Nanobody swaps against an addiction module antidote protein

The target is an addiction module antidote protein, or possibly one domain of it, and the binder is a 118-residue nanobody.

Target sequence: MKKSVSYKDYLSKSLKDPSAAAEYLNAALEEGNEAFTLALKDVVKALGGSVSHIASQANLNRESLYKTLSVKGNPHLRGLNAIIKSLGLQLHITPRP

Starting nanobody: QVQLVESGGGLVQAGGSLRLSCAASGSISRIFAMGWYRQAPGKERELVAAIRIRSGIPYYADSVKGRFTISRDNAKNTVYLQMNSLKPEDTAVYYCAADVVAQRGLYWGQGTQVTVSS

Computed backbone of the complex, before any changes:
Amino acid sequence: MKKSVSYKDYLSKSLKDPSAAAEYLNAALEEGNEAFTLALKDVVKALGGSVSHIASQANLNRESLYKTLSVKGNPHLRGLNAIIKSLGLQLHITPRP
Amino acid sequence: QVQLVESGGGLVQAGGSLRLSCAASGSISRIFAMGWYRQAPGKERELVAAIRIRSGIPYYADSVKGRFTISRDNAKNTVYLQMNSLKPEDTAVYYCAADVVAQRGLYWGQGTQVTVSS
């Protein structure tokens, strides 16, 4: 059903909040690396006009950033960490419950 | 795949209360948020309330703020909508929905009728 009134606007606004973005990315990671990469793209898009800044911090141009965040993307750990830090997030390892 | 099963709808007089439940099963670890939409006859389906599953942070449409409360029981993978001070304009089919990370669209339940008589 695609007639979801306002939920997509709610999701986009929510992903600008670092706690929501982290929650979204962590949920995607439980699914797998491809889901995580796509979710990271959603978070980058929600932040909007800082895409060139994010790319610069990850030592990528804009085209390379979007390719890295595509379904076929496979970011190296250094690049991923740079993207995560530019979003105001950090990677953290916790024990599984 | 996520499956949603709703319950709790019915007929109630204006000013009354109802509690809706939505139990989720399947690939539930990827659910970012769950919530409730409603659709009155001849109208578009609208978001009523949503809750982020891990944090518990809720959202409410302006038309229901102060009257409806969304909550979750993560042990049961169930989301509740407590509807108080019901009005005839709350009459609708209420659908549970789940937003799964990195998927287009929502997963939907079958819907439950809520009818508020004056």
């Amino acid at each position: 059903m695609k007639k979801s009134v306002s939920y997509k606007d709610y999701l986009s606004k929510s992903l600008k909040d670092p706690s929501a973005a982290a929650e979204y990315l962590n949920a995607a990671l439980e699914e797998g690396n491809e889901a995580f990469t796509l979710a990271l793209k959603d978070v980058v898009k929600a932040l909007g006009g800082s895409v060139s800044h994010i790319a610069s911090q990850a030592n990528l141009n804009r085209e390379s950033l979007y390719k890295t965040l595509s379904v076929k993307g496979n970011p190296h750990l250094r690049g991923l960490n740079a993207i995560i830090k530019s979003l105001g997030l950090q990677l953290h390892i916790t024990p599984r419950p | 795949q996520v499956q949603l099963v709703e319950s709790g709808g019915g007929l109630v007089q204006a000013g009354g209360s109802l509690r809706l439940s939505c139990a989720a099963s399947g690939s539930i670890s990827r659910i970012f948020a769950m919530g409730w939409y409603r659709q009155a006859p001849g109208k578009e389906r609208e978001l009523v309330a949503a809750i982020r599953i891990r944090s518990g942070i809720p959202y409410y449409a302006d038309s229901v703020k102060g009257r409806f409360t969304i909550s979750r029981d993560n042990a049961k993978n169930t989301v509740y909508l407590q509807m108080n001070s019901l009005k005839p304009e709350d009459t609708a089919v209420y659908y549970c929905a789940a937003d799964v990370v990195a998927q287009r669209g929502l997963y939907w339940g079958q819907g439950t009728q809520v009818t508020v008589s004056s």

The site is mostly helical and lies near the target's N-terminus. It offers aromatic rings (Y7, Y10, Y24), aliphatic side chains (including A20, A27, A28, A35 and L38) and acids (including D17, E23, E30 and E31). Numbering runs sequentially along each chain, with no antibody scheme, and every swap is on the binder. All structures and binding outcomes here come from computation, and none is measured.

Round 1. Applied to the starting design, R104S with L106F is predicted to favor binding. In CDR3, position 104 has no lasting target contact as either residue, while L106 rests on target Y7 and F106 on target Y10. The pose shifts, and binder R30 loses its salt bridge to target E31. Aromatic packing may explain the gain, but the swaps cannot be credited separately. Both carry forward.

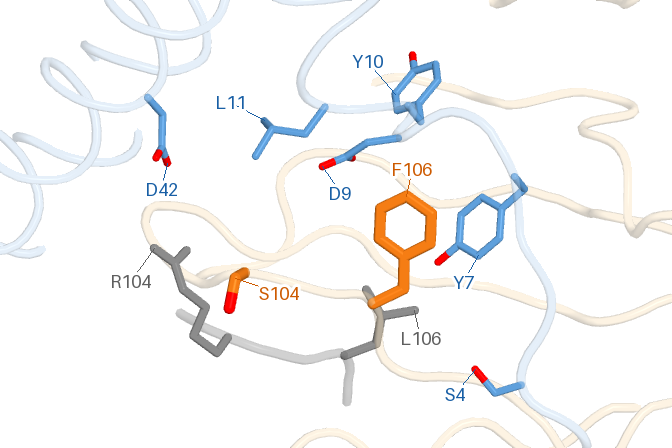
L106F and R104S near target Y7, Y10 and L11, with old side chains gray, new ones orange and target residues blue. Dashes in these pictures mark polar contacts in a single prediction; the discussion ignores those that don't recur across predictions.

Round 2. As for A102K with F106Y, the binder is expected to bind worse than the running best. In CDR3, A102 makes a backbone hydrogen bond to target Y24 and nestles against target A35 and L38, while F106 meets target Y10. The variant cannot be placed reliably. A long, charged lysine seems ill suited to alanine's nonpolar niche, though the tyrosine's added hydroxyl could also matter. Neither stays.

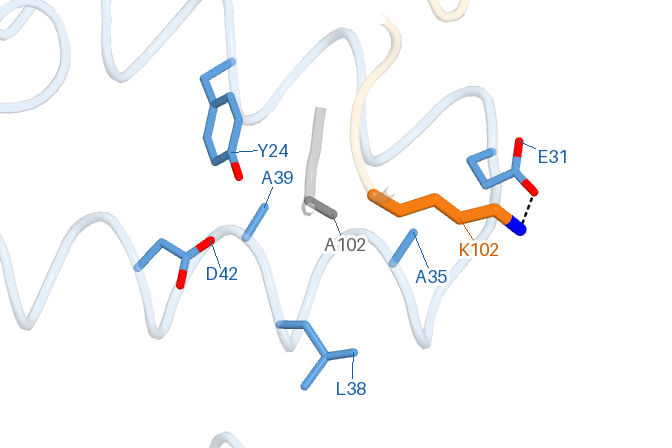
A102K among target Y24, A35, L38 and D42.

Round 3. The R54S variant's predicted grip on the target is looser than before. R54, in CDR2, forms a salt bridge with target E30 in the running best. Serine has neither the charge nor the reach for that, a plausible cause, although the variant's pose is uncertain. R54 stays.

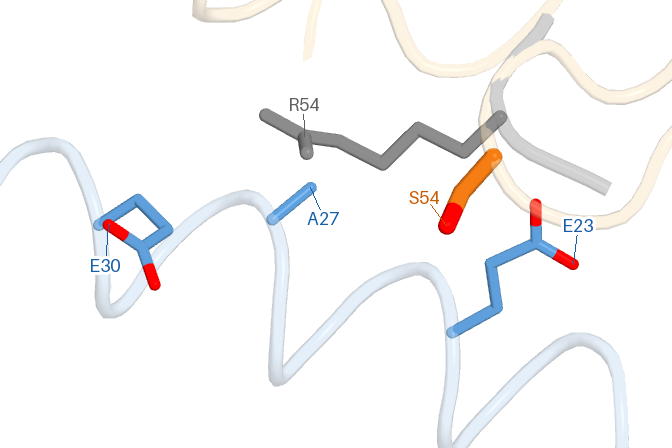
R54S beside target E23, A27 and E30.

Round 4. Once S29Y is made, the modelled interaction is undermined. S29, in CDR1, only grazes target E31, and no dependable pose emerges with tyrosine. The large ring may be hard to accommodate, but so faint an original contact explains little. The swap is dropped.

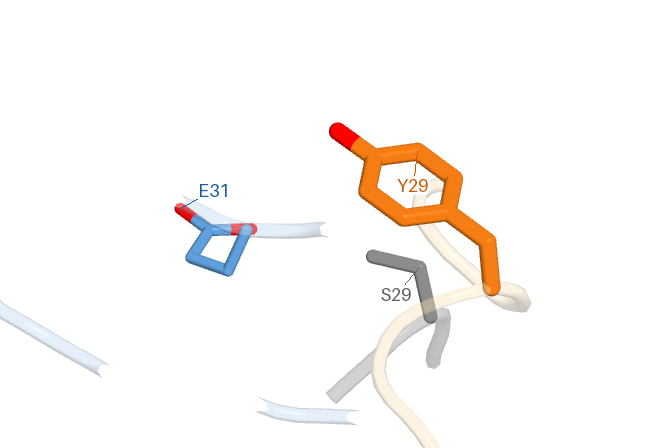
S29Y beside target E31.

Round 5. Where A102M is made, computed affinity falls sharply. The variant has no trustworthy pose to set against alanine's fit with target Y24, A35 and L38. Methionine is nonpolar and the only change, which suggests that extra size is enough to spoil this niche. A102 stays.

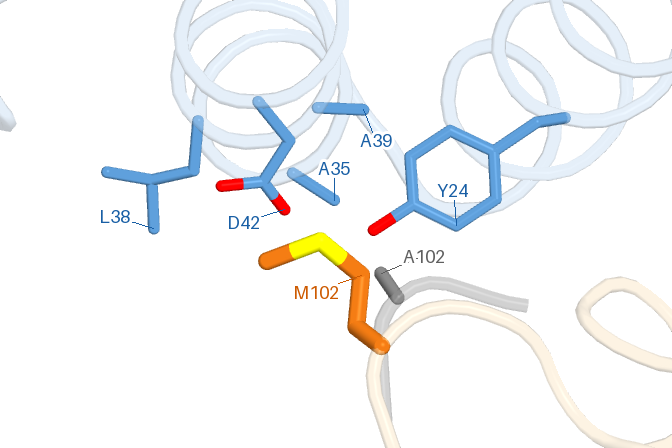
A102M among target Y24, A35 and L38.

Round 6. With R52G and S55F, the binder is predicted to hold the target far more loosely. In CDR2, R52 forms salt bridges with target D17 and E23 and lies against A20 and E23, while S55 hydrogen-bonds to target E23 through backbone and side chain. The variant's placement is unresolved. Removing a positive charge and a hydroxyl probably leaves these acids poorly partnered, with each swap's share unknown. Both are discarded.

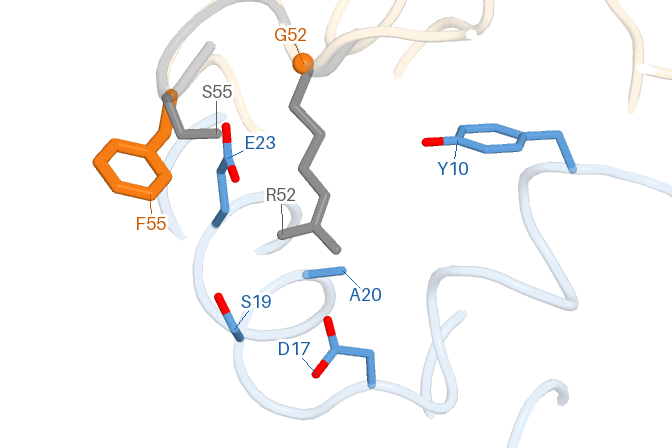
R52G and S55F near target D17, A20 and E23, with the variant laid onto the earlier design's pose.

Round 7. Applied to the running best, R54L disfavors predicted binding. Leucine offers more bulk than serine but cannot form the salt bridge to target E30 either, and the pose is again unclear. Together, the two results suggest that arginine's charge and reach matter. R54 remains.

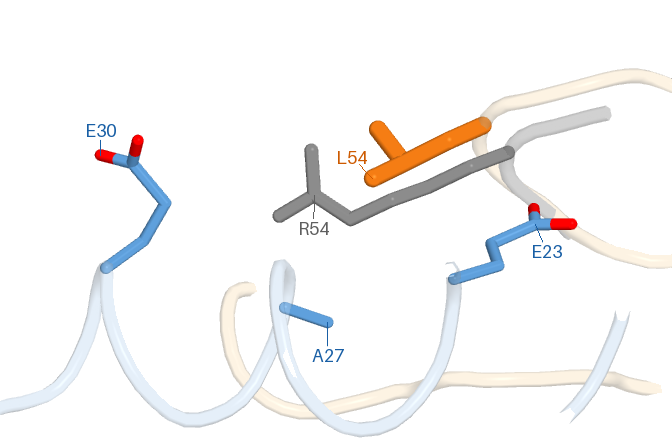
R54L beside target E23, A27 and E30.

Round 8. As for S29H, the binder is expected to bind about as well as before. Histidine turns serine's glancing contact with target E31 into a hydrogen bond. A bond at the interface's edge may merely replace one to water, which would explain the lack of gain. The running best keeps S29.

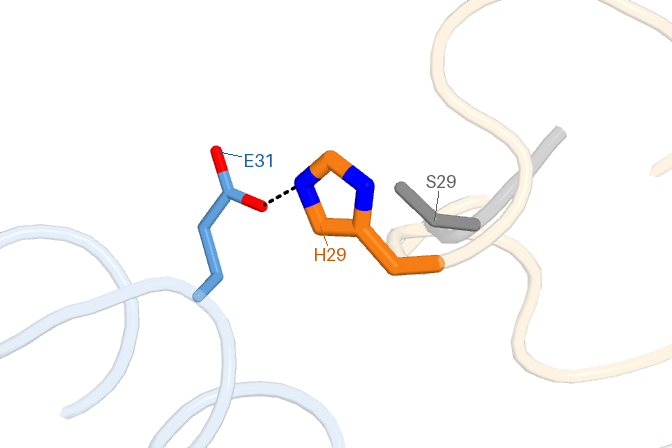
S29H beside target E31.

Round 9. With R30Y and V101A, the modelled grip is about as tight as before. In CDR1, R30 leans on target E31, and tyrosine reaches both E30 and E31. In CDR3, alanine at 101 keeps valine's contacts with target Y24 and A28. The pose shifts, costing binder S55 its backbone bond to target E23 and binder F106 its contact with target Y10. Gains and losses may cancel, and neither swap is adopted.

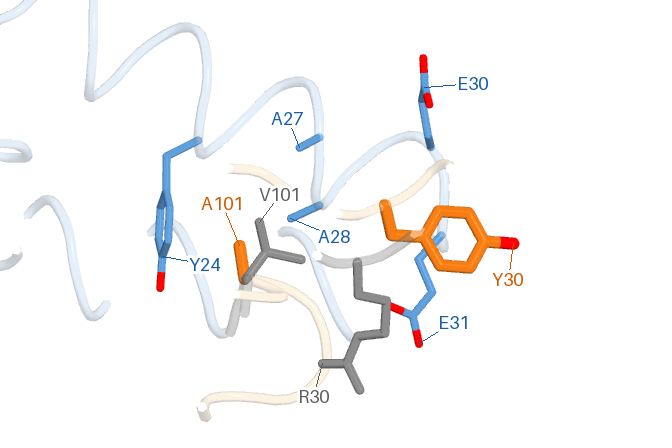
V101A and R30Y near target Y24, A28, E30 and E31.

Round 10. Once S55L is made, the predicted interaction is severely undermined. Leucine cannot reproduce serine's side-chain hydrogen bond to target E23, and the variant finds no convincing pose. As with phenylalanine in round 6, nonpolar bulk beside a carboxylate is a likely problem, and here the swap acts alone. S55 stays.

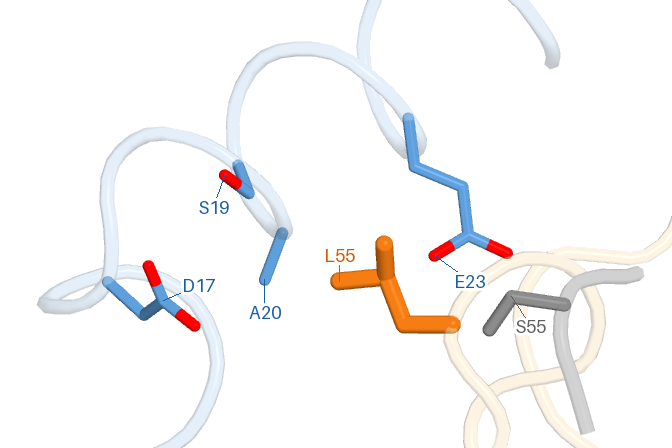
S55L near target D17, S19, A20 and E23.

Round 11. Where A33S and D99V are made, computed affinity climbs. In CDR1, A33 rests against target Y10, whereas serine hydrogen-bonds to it. In CDR3, D99 lies against target L11, whereas valine meets target Y7 and Y10. The pose shifts: binder F32 gains target A20, and binder R54 gains packing and a backbone bond with target E23. Taking a charge off a hydrophobic surface and giving the tyrosine a polar partner could each help. Both swaps join the running best.

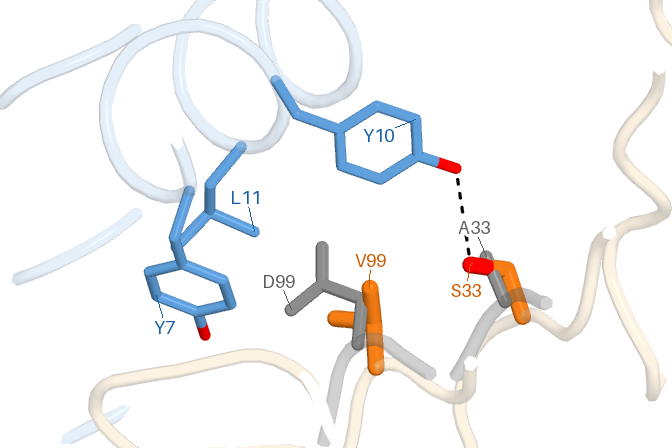
D99V and A33S near target Y7, Y10 and L11.

Round 12. With G105S, the binder is predicted to hold the target more tightly. This CDR3 position only brushes target Y7 as either residue, so the contacts do not explain the gain. Serine might steady the loop, being less flexible than glycine. The swap carries forward.

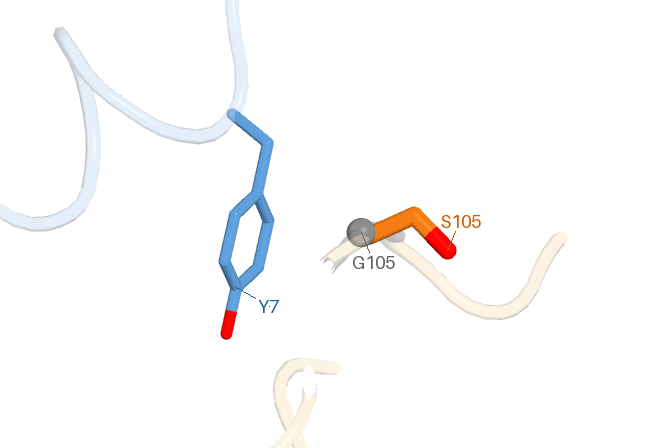
G105S beside target Y7.

Round 13. Applied to the running best, S33L is predicted to disfavor binding strongly. Leucine still touches target Y10 but gives up serine's hydrogen bond. Since alanine also lacked that bond and was tolerated in earlier designs, leucine's bulk may add to the penalty. S33 stays.

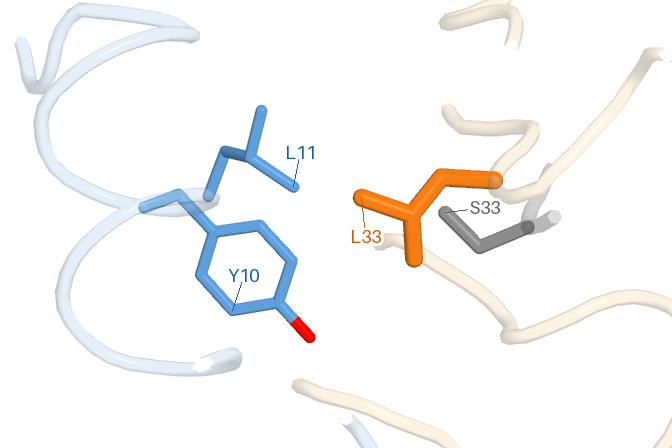
S33L beside target Y10 and L11.

Round 14. As for F32M with R54P, the binder is expected to bind much worse. F32, in CDR1, spans target A20, E23 and Y24; methionine loses A20 and picks up A27. Proline at 54 still touches target E23 but loses the backbone bond to it, the A27 contact and the E30 salt bridge. Binder R52 also loses its packing against target E23, and binder S55 its backbone bond there. Proline lacks an amide hydrogen and constrains the backbone, so it may disrupt CDR2, but either swap could be costly. Both are dropped.

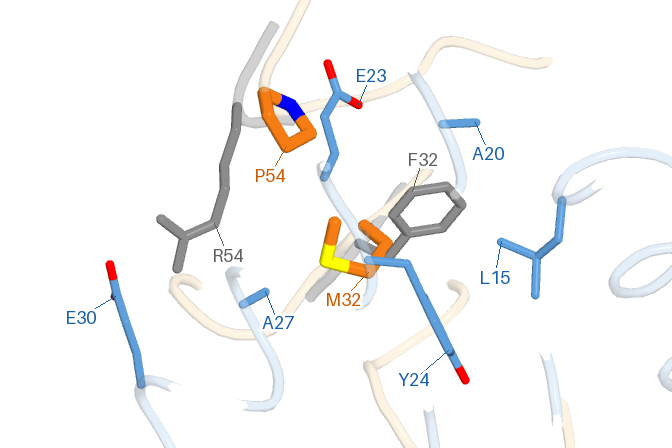
F32M and R54P near target A20, E23, Y24, A27 and E30.

Round 15. The F32L variant's modelled grip is far looser than before. Leucine keeps target Y24 and gains A27 but lets go of A20 and E23. Binder V101 picks up target E31, while binder R54 loses its backbone bond to target E23 and its packing with E23 and A27. The broad, flat ring seems to seat both CDR1 and neighboring CDR2 on this helix. F32 stays.

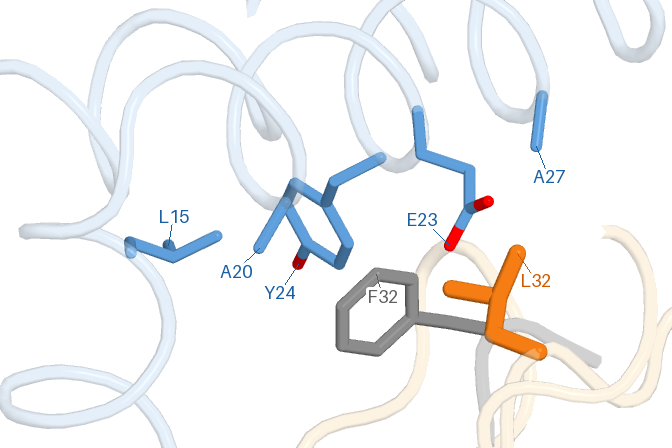
F32L near target A20, E23, Y24 and A27.

Round 16. Once R30A is made, the predicted interaction is strengthened. By now R30 has regained its salt bridge to target E31; alanine gives that up and keeps only the packing. The contacts do not account for the gain, though an exposed bridge may not repay the cost of fixing a long, flexible side chain. The swap is kept.

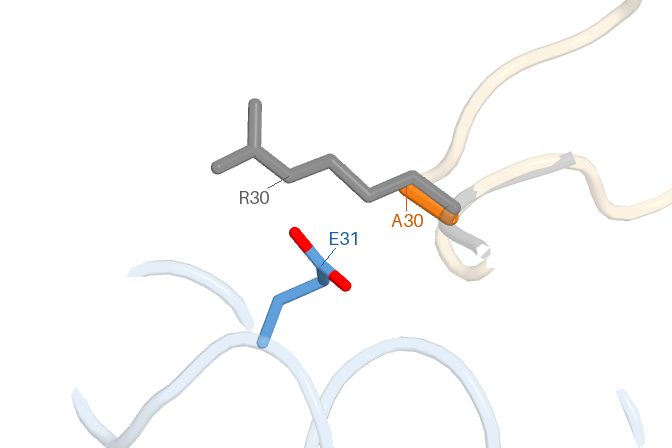
R30A beside target E31.

The overall best design carries R30A, A33S, D99V, R104S, G105S and L106F. It is predicted to bind far better than the start, with moderate confidence in the modelled interface.

Final nanobody: QVQLVESGGGLVQAGGSLRLSCAASGSISAIFSMGWYRQAPGKERELVAAIRIRSGIPYYADSVKGRFTISRDNAKNTVYLQMNSLKPEDTAVYYCAAVVVAQSSFYWGQGTQVTVSS

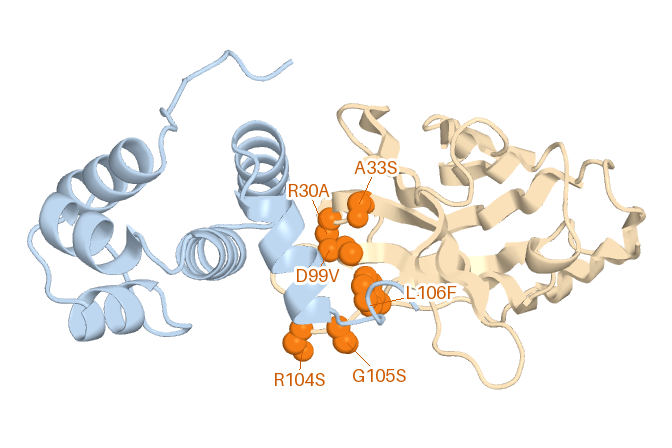
The whole final complex, with the target pale blue, the binder pale orange and side chains that differ from the start as orange spheres.

The predictions favor a binder that meets the target's acids with charged or polar CDR2 side chains: R52 for target D17 and E23, R54 for target E30, and a small hydroxyl at 55 for target E23. Alongside them, they favor an aromatic ring at binder 32, over target A20, E23 and Y24, and a small residue at binder 102, against target A35 and L38.

Around target Y7 and Y10, the favored design has nonpolar V99 and F106 and a small hydrogen-bonding S33, though each arrived in a paired swap. Binder V101 covers target Y24, A27 and A28, and framework Y37, R45 and L47 extend the interface over target V5 and Y10, without being varied. Serine beats glycine at binder 105 for reasons that remain unclear.

The predictions argue against bulk at binder 33, 55 and 102, tyrosine at 29, and giving up the ring at 32 or the arginine at 54. Polar contacts to target E31 appear to earn little: histidine at binder 29 brings no gain, and alanine at 30 is favored over a salt-bridging arginine.